The starting design was a 120-residue nanobody modelled against carboxy-terminal processing protease CtpA, whose sequence here may represent a single domain.

Target sequence: MHEQLLTSVLSDLNSSSVDITSSAVISTDGLPIAHLLPDSVDADRVGAMSAALLALGNRTTRELACGELEQVIVKGKTGYTLLIQAGGSNVLCLTAKESAKLGLILLDARRAARSIVDITK

Starting nanobody: QVQLQESGGGLVQPGGSLRLSCAASGSISSMNFMGWYRQDPGKGRELVALISSEGETHYAGSVKGRFTISRDNAKNTVYLEMSSLKPEDTAVYYCNAKRELSKSTFLSFWGQGTQVTVSS

The two are predicted to dock like this:
Amino acid sequence: MHEQLLTSVLSDLNSSSVDITSSAVISTDGLPIAHLLPDSVDADRVGAMSAALLALGNRTTRELACGELEQVIVKGKTGYTLLIQAGGSNVLCLTAKESAKLGLILLDARRAARSIVDITK
Amino acid sequence: QVQLQESGGGLVQPGGSLRLSCAASGSISSMNFMGWYRQDPGKGRELVALISSEGETHYAGSVKGRFTISRDNAKNTVYLEMSSLKPEDTAVYYCNAKRELSKSTFLSFWGQGTQVTVSS
Repeated sequence: MHEQLLTSVLSDLNSSSVDITSSAVISTDGLPIAHLLPDSVDADRVGAMSAALLALGNRTTRELACGELEQVIVKGKTGYTLLIQAGGSNVLCLTAKESAKLGLILLDARRAARSIVDITK
Repeated sequence: QVQLQESGGGLVQPGGSLRLSCAASGSISSMNFMGWYRQDPGKGRELVALISSEGETHYAGSVKGRFTISRDNAKNTVYLEMSSLKPEDTAVYYCNAKRELSKSTFLSFWGQGTQVTVSS
């Protein structure tokens, strides 16, 4: 199991930007595999929420003919939650501050997602 | 708190081999991860090889099968054995160590880097 290696990837991601606040690797069925989340956050709930968003995202892109789902972006008043496909089996979940420049965050997130695919192959 | 010093870089011909060493000023047995990264000028650092405290290793696809990372906790040293070197392996190589500070945070230590140049 690759939990420690995945945690190192998440650590690099979180330190790549002052605006990234937390991150996790979650299987497409909602199992948290590795995570750097605050103690107040329940990783199992994050996994379940991420799986639901991915399922709805996949249905949306299929119904509206947007191709394969790449990412889900949820913007709240004070920040973002991003879900980035990491191959066929996993998703990268991250949170970011309202001040984040999404284009820059997505570049770092996609690099991390490629590393997650490489580790979990 | 912990200082890392890389050595073993240099100029080598394509197909050659080098061994990089990373000496730590303190114990590496408590480090959750040790790794090697590389960087061309003006670009971000790229992960090359990673080793966990339990000995699990990972390699970037571009170096898999050619590079081997290992750690010697008794000597507080991490190695990168590089073989079949290519011009595209030319970069500054950095040693990295990460120690868990809290459930959601790791402290990261970086070396100063050592130059590897593979002449074409």

The nanobody sat mainly along the target's N-terminal helix. Its CDR1 residue F33 and CDR2 residues L50, S52, E56 and H58 gathered around target H2, Q4, L5 and S8. Farther along the helix, binder Y37 hydrogen-bonded to target D12, and binder K98 formed a salt bridge with the same aspartate. F106, in CDR3, rested against target T7, S11 and L36. All structures and effects on binding described here were computed, not measured.

Each mutant was compared with its parent, the best design up to that point. Swaps always refer to binder residues.

## Mutant 1: E56->M

E56->M replaced a CDR2 glutamate that hydrogen-bonded to target H2 and lay against L5. Predicted affinity was essentially unchanged, and the parent was kept. The methionine touched target M1 and L5 but made no hydrogen bond, suggesting a roughly even trade of polar for nonpolar contact.

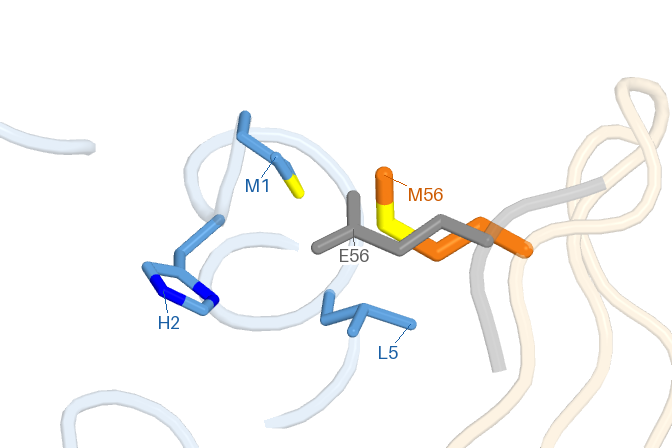
E56->M near target M1, H2 and L5, with the old side chain gray, the new one orange and target residues blue. Only one of the repeated predictions is pictured each time, with dashes for its possible hydrogen bonds; the discussion ignores those that don't recur across predictions.

## Mutant 2: S104->R

S104->R put a long, positive side chain in CDR3, where serine had only grazed target L36, L37 and P38. The mutant ranked about level with the parent and was set aside. Arginine contacted target L36 and hydrogen-bonded to the backbone of H35, but binder F106 lost its own contact with L36. The two effects may have cancelled.

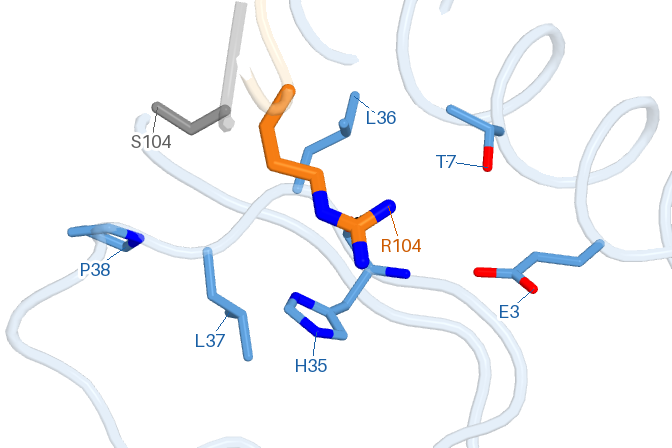
S104->R with target E3, T7, H35, L36, L37 and P38.

## Mutant 3: F33->L

F33->L removed the aromatic ring that lay against target Q4 and S8. The result was a large predicted loss, so the parent stayed. The mutant could not be placed reliably on the target, leaving no contacts to interpret. Since leucine is also nonpolar, hydrophobicity alone was apparently not enough here.

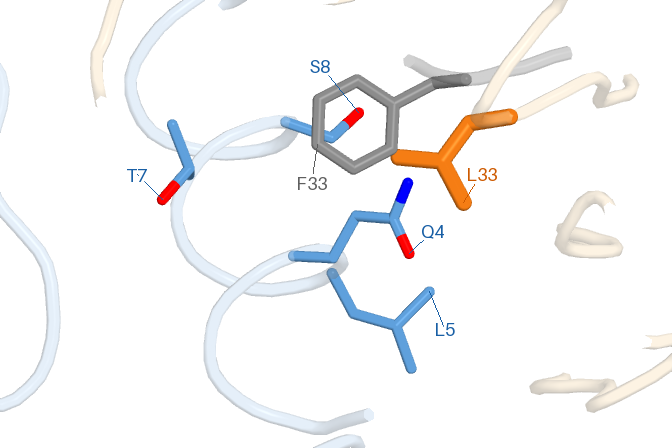
F33->L beside target Q4, L5, T7 and S8.

## Mutant 4: S52->L

S52->L exchanged a small CDR2 residue, hydrogen-bonded to target Q4, for a bulkier hydrophobic one. It ranked far lower and was dropped. No dependable binding geometry emerged. Leucine has no hydroxyl to offer the glutamine, and it may also have crowded this part of the starting interface.

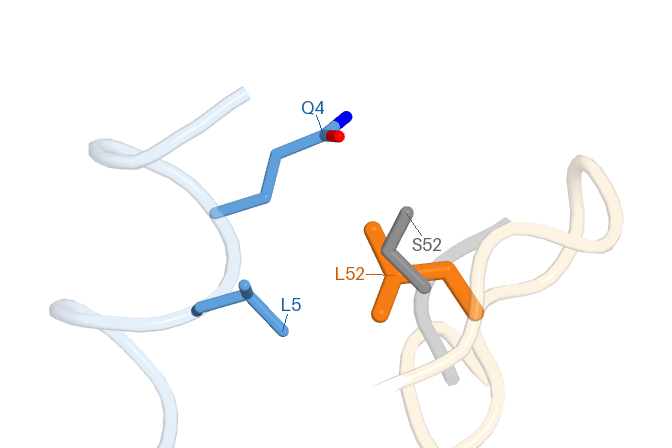
S52->L beside target Q4 and L5.

## Mutant 5: F33->Y

F33->Y kept the ring that met target Q4 and S8 and added a hydroxyl at its tip. Predicted affinity decreased sharply, and the swap was discarded. The modelled complex was too uncertain to show why, though the hydroxyl may have lacked either room or a hydrogen-bonding partner.

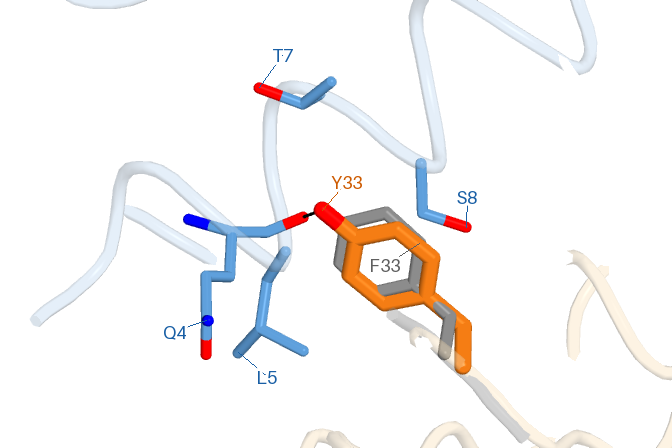
F33->Y with target Q4, L5, T7 and S8.

## Mutant 6: F33->W

F33->W enlarged the aromatic side chain facing target Q4 and S8. This mutant was expected to be a much weaker binder and was not retained. Its position on the target was unresolved. One possibility is that tryptophan's fused rings were too broad for the space beside the helix.

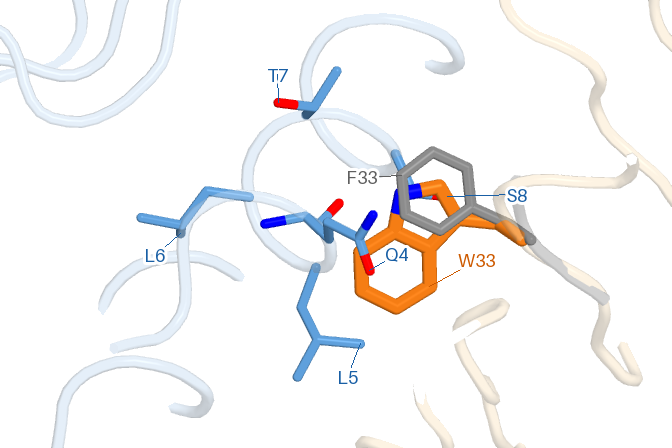
F33->W laid onto the parent's pose, with target Q4, L5, L6, T7 and S8.

## Mutant 7: F33->Q

F33->Q offered target Q4 and S8 a flexible, polar amide in place of the ring. The swap was predicted to destabilize the complex severely, leaving the parent in place. No trustworthy arrangement was found. Although both target residues are polar, this binder position seems to have needed nonpolar surface of a suitable shape.

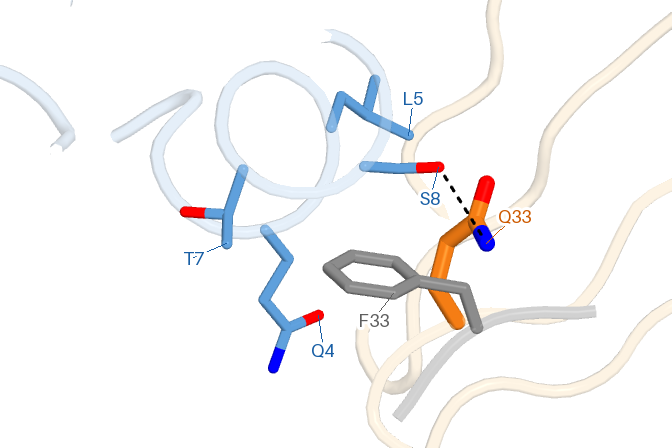
F33->Q near target Q4, L5, T7 and S8.

## Mutant 8: S104->T

S104->T added a methyl group to the serine that skimmed target L36, L37 and P38. Predicted affinity increased, and this mutant became the parent. Threonine made firmer contact with target L37 and P38. The methyl probably filled a little space against this nonpolar stretch of loop while the side chain remained compact.

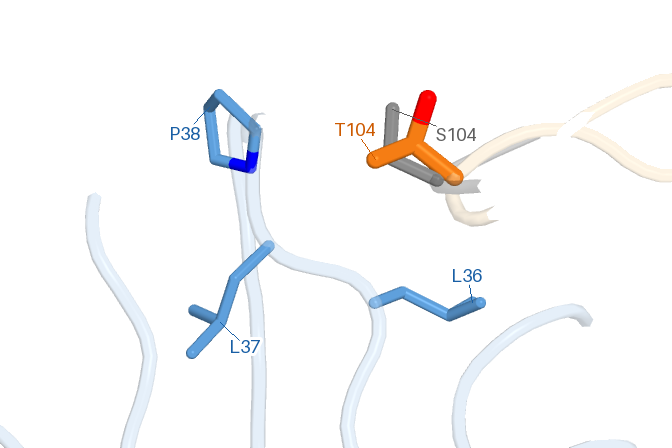
S104->T beside target L36, L37 and P38.

## Mutant 9: H58->E + T105->R

H58->E + T105->R altered CDR2 and CDR3 together. The histidine had touched target L5, D118 and I119, whereas the threonine had no consistent partner. The pair brought a predicted gain and was carried forward alongside T104.

The nanobody shifted on the target. E58 now lay against target H2, Q4 and L5, hydrogen-bonding to the Q4 side chain and to the backbone of Q4 and L5. R105 rested on target N14 and hydrogen-bonded to the backbone of N14, S17 and I20. This chemistry plausibly suits the two ends of a helix: exposed NH groups at the start welcome a carboxylate, while free carbonyls near the end welcome arginine.

Elsewhere, binder Y37 gained a hydrogen bond to target S8, binder L47 reached target L5, and binder L50 reached target Q4. Binder F33 lost contact with target S8, and binder S52 parted from target Q4. This mutant alone could not divide the credit between the swaps.

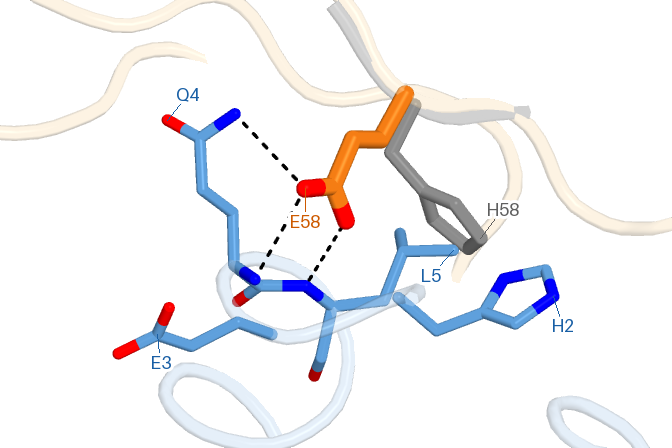
H58->E with target H2, E3, Q4 and L5, the old binder laid onto the new pose.

## Mutant 10: T104->S

T104->S restored serine where threonine now contacted target L36, L37 and P38 and hydrogen-bonded through its backbone to N14. The mutant ranked lower, so threonine stayed. Serine kept the backbone bond but, of the L36 to P38 patch, touched only L37. Binder R105 also lost its bond to target S17. The methyl thus appeared useful in both poses, perhaps helping to steady the neighboring arginine in this one.

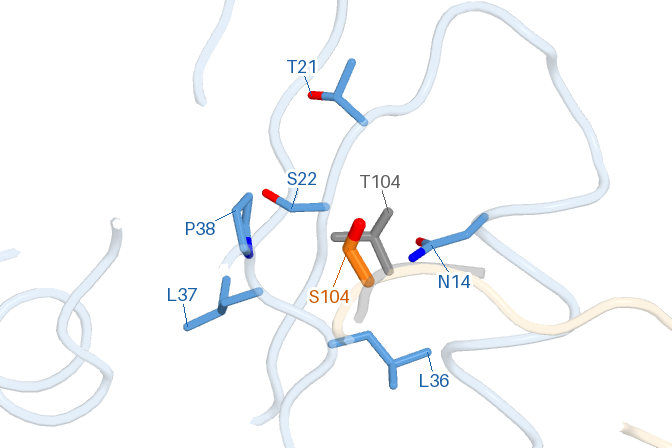
T104->S with target N14, T21, S22, L36, L37 and P38.

## Mutant 11: F33->V + K98->L

F33->V + K98->L introduced two branched, nonpolar residues. In the parent, F33 touched target Q4 and T7, while K98 hydrogen-bonded to target S8, lay against S11 and paired with the charge of D12. A large predicted loss followed, and neither swap was kept.

The pose moved, placing V33 against target Q4, L5 and S8, and L98 against target T7 and S8. Binder R45 formed a salt bridge with target D12 and a hydrogen bond to S15, and binder L47 traded target L5 for S115. Binder Y37 lost its bond to target D12, and binder L50 left target Q4. Disrupting the polar network around D12 is a plausible cause, but the valine may have contributed too.

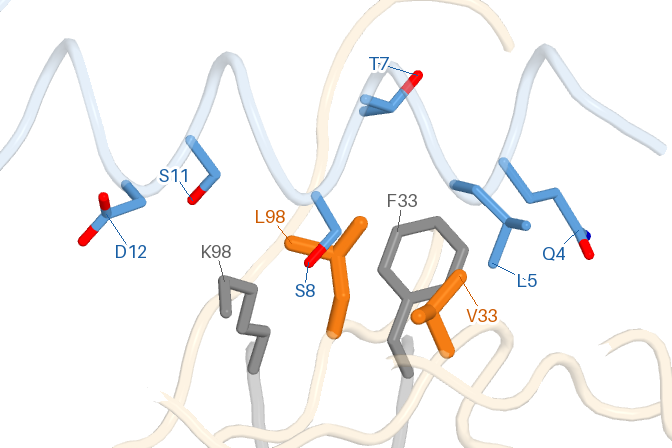
F33->V + K98->L with target Q4, L5, T7, S8, S11 and D12.

## Mutant 12: E58->T

E58->T shortened and neutralized the residue that touched target H2 and hydrogen-bonded to Q4 and L5. Predicted affinity decreased, and glutamate was retained. Threonine contacted target L5 and I119, much as the original histidine had, without those hydrogen bonds. Because binder R105 was still present, this comparison supports a contribution from glutamate itself, probably through capping the start of the helix.

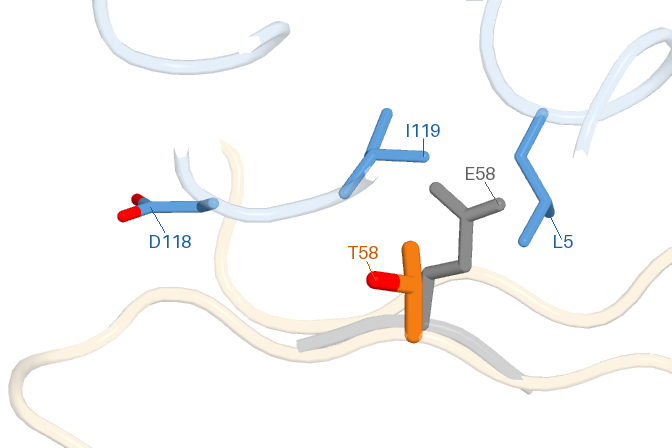
E58->T with target L5, D118 and I119, the old binder laid onto the new pose.

## Mutant 13: F106->E

F106->E substituted a carboxylate for the ring nestled against target T7, S11 and L36. The mutant ranked far below the parent and went no further. Its binding mode could not be established. The likely costs were losing a broad packing surface and bringing a charge close to a target leucine.

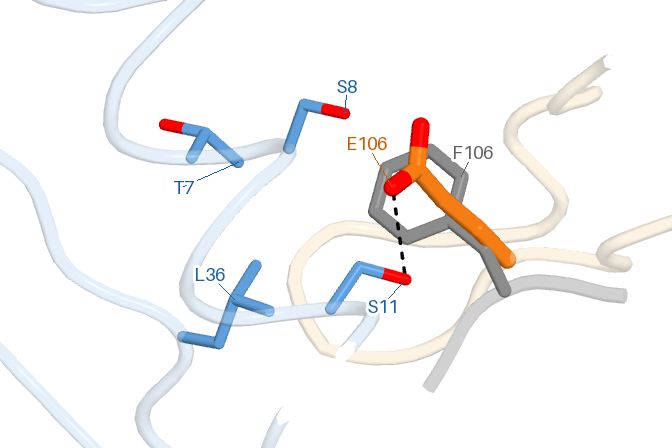
F106->E beside target T7, S8, S11 and L36.

## Mutant 14: F33->M

F33->M placed an unbranched, nonpolar chain where the ring touched target Q4 and T7. It was predicted to stabilize the complex, and the mutant became the new parent. Methionine itself only brushed target Q4 and S8. However, binder L47 gained contact with target S8, and the backbone of binder E56 hydrogen-bonded to target Q4.

The benefit may therefore have been indirect, with a pliable side chain letting nearby residues settle closer. Leucine, tyrosine, tryptophan and glutamine had been tried before the pose shifted, so they were not strictly comparable.

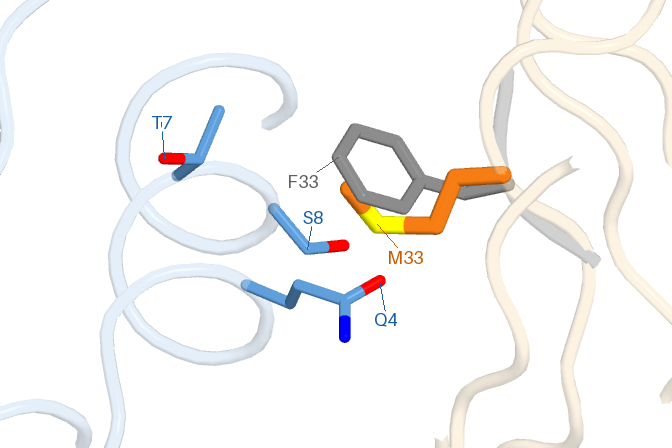
F33->M beside target Q4, T7 and S8.

## Mutant 15: T57->S

T57->S removed a methyl from a CDR2 residue in marginal contact with target Q4. There was no appreciable predicted change, and the parent was kept. Serine was just as peripheral, suggesting that this methyl did little at the interface.

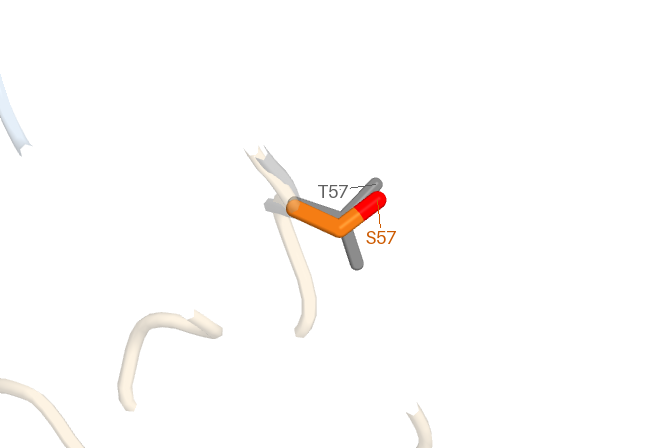
T57->S, with no target residue near enough to be drawn.

## Mutant 16: T104->D

T104->D put a negative charge where threonine met target L36, L37 and P38 and bonded through its backbone to N14. Predicted affinity fell steeply, so the swap was dropped. The model gave no reliable placement. Aspartate is costly to strip of water against a nonpolar patch, and nearby target D39 may have repelled it, which would also fit the earlier tolerance of arginine.

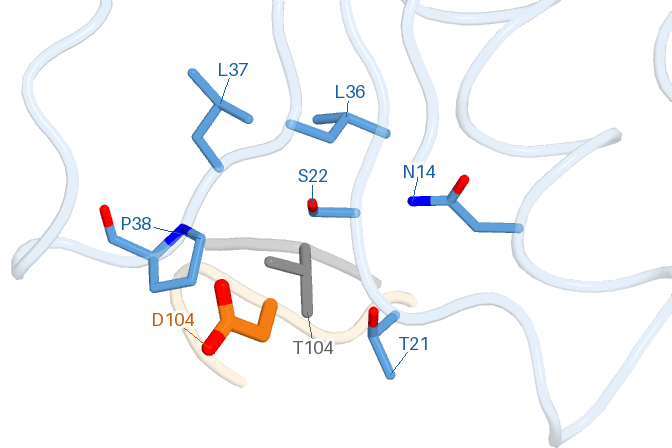
T104->D laid onto the parent's pose, with target N14, T21, S22, L36, L37 and P38.

## Mutant 17: R105->D

R105->D reversed the charge of the residue bonded to the target backbone at N14, S17 and I20. A far weaker binder was expected, and the parent remained. The new contacts were uncertain, but a charged aspartate side chain cannot donate hydrogen bonds and would probably be poorly suited to a cluster of carbonyl oxygens.

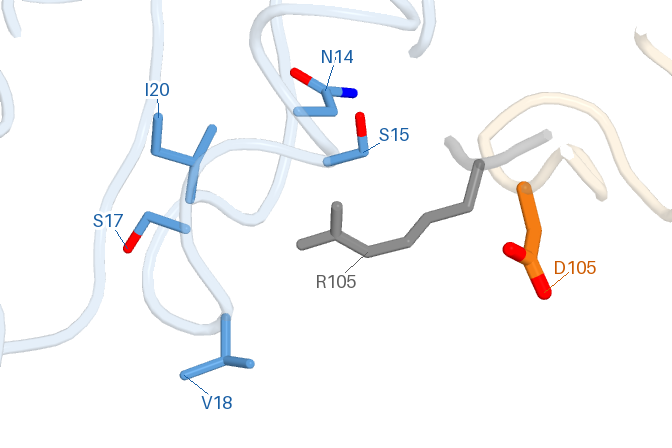
R105->D near target N14, S15, S17, V18 and I20.

## Mutant 18: R105->S

R105->S left a small, neutral side chain where arginine had reached target N14, S17 and I20. The predicted loss was large, and arginine was kept. Serine made no persistent contact with the target. Avoiding a negative charge was thus insufficient, and the position apparently depended on arginine's reach, positive charge or hydrogen-bond donors.

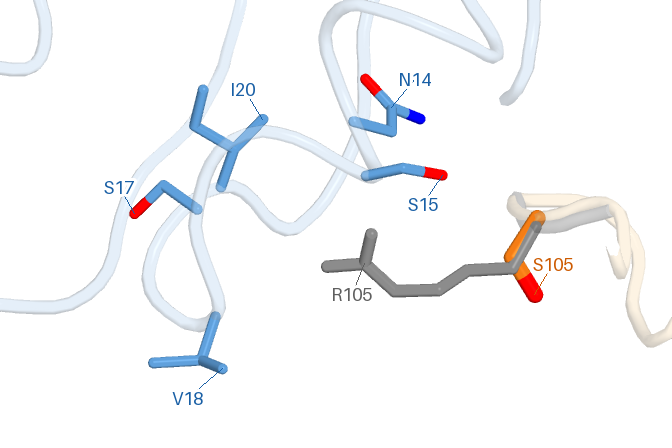
R105->S near target N14, S15, S17, V18 and I20.

## What the predictions favor

The best design was mutant 14, carrying F33->M + H58->E + S104->T + T105->R. It ranked far higher than the starting nanobody.

Its sequence: QVQLQESGGGLVQPGGSLRLSCAASGSISSMNMMGWYRQDPGKGRELVALISSEGETEYAGSVKGRFTISRDNAKNTVYLEMSSLKPEDTAVYYCNAKRELSKTRFLSFWGQGTQVTVSS

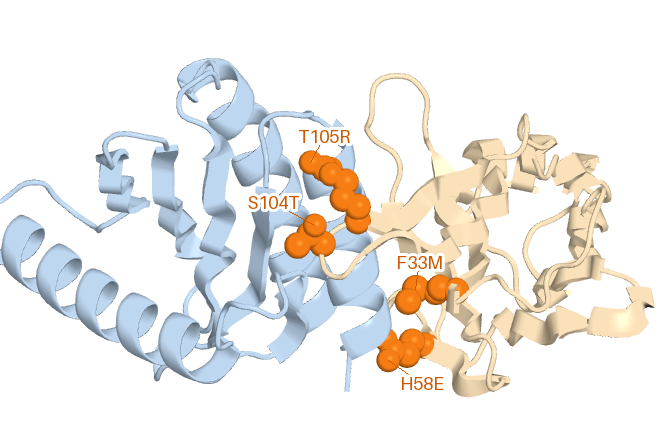
The whole final complex, with the target pale blue, the binder pale orange and side chains that differ from the start as orange spheres.

The predictions favor a binder that engages both ends of the target's N-terminal helix. Glutamate at binder position 58 met the backbone at its start, and arginine at 105 met the backbone at its end and in the following loop. Between them, binder Y37 and K98 held target S8 and D12, while binder L47 and L50 covered target L5. Those four residues were never changed individually, so their importance is inferred mainly from contacts.

Beside the helix, the predictions favor a compact threonine at binder position 104 against target L36 to P38, and phenylalanine at 106 against target T7, S11 and L36. Binder position 33 was sensitive to side-chain identity, with flexible, nonpolar methionine preferred in the shifted pose.

The predictions argue against acidic residues at binder positions 104 to 106 and against short side chains at 58 or 105. In the starting pose, they also disfavor leucine at 33 or 52, and larger or more polar replacements for F33.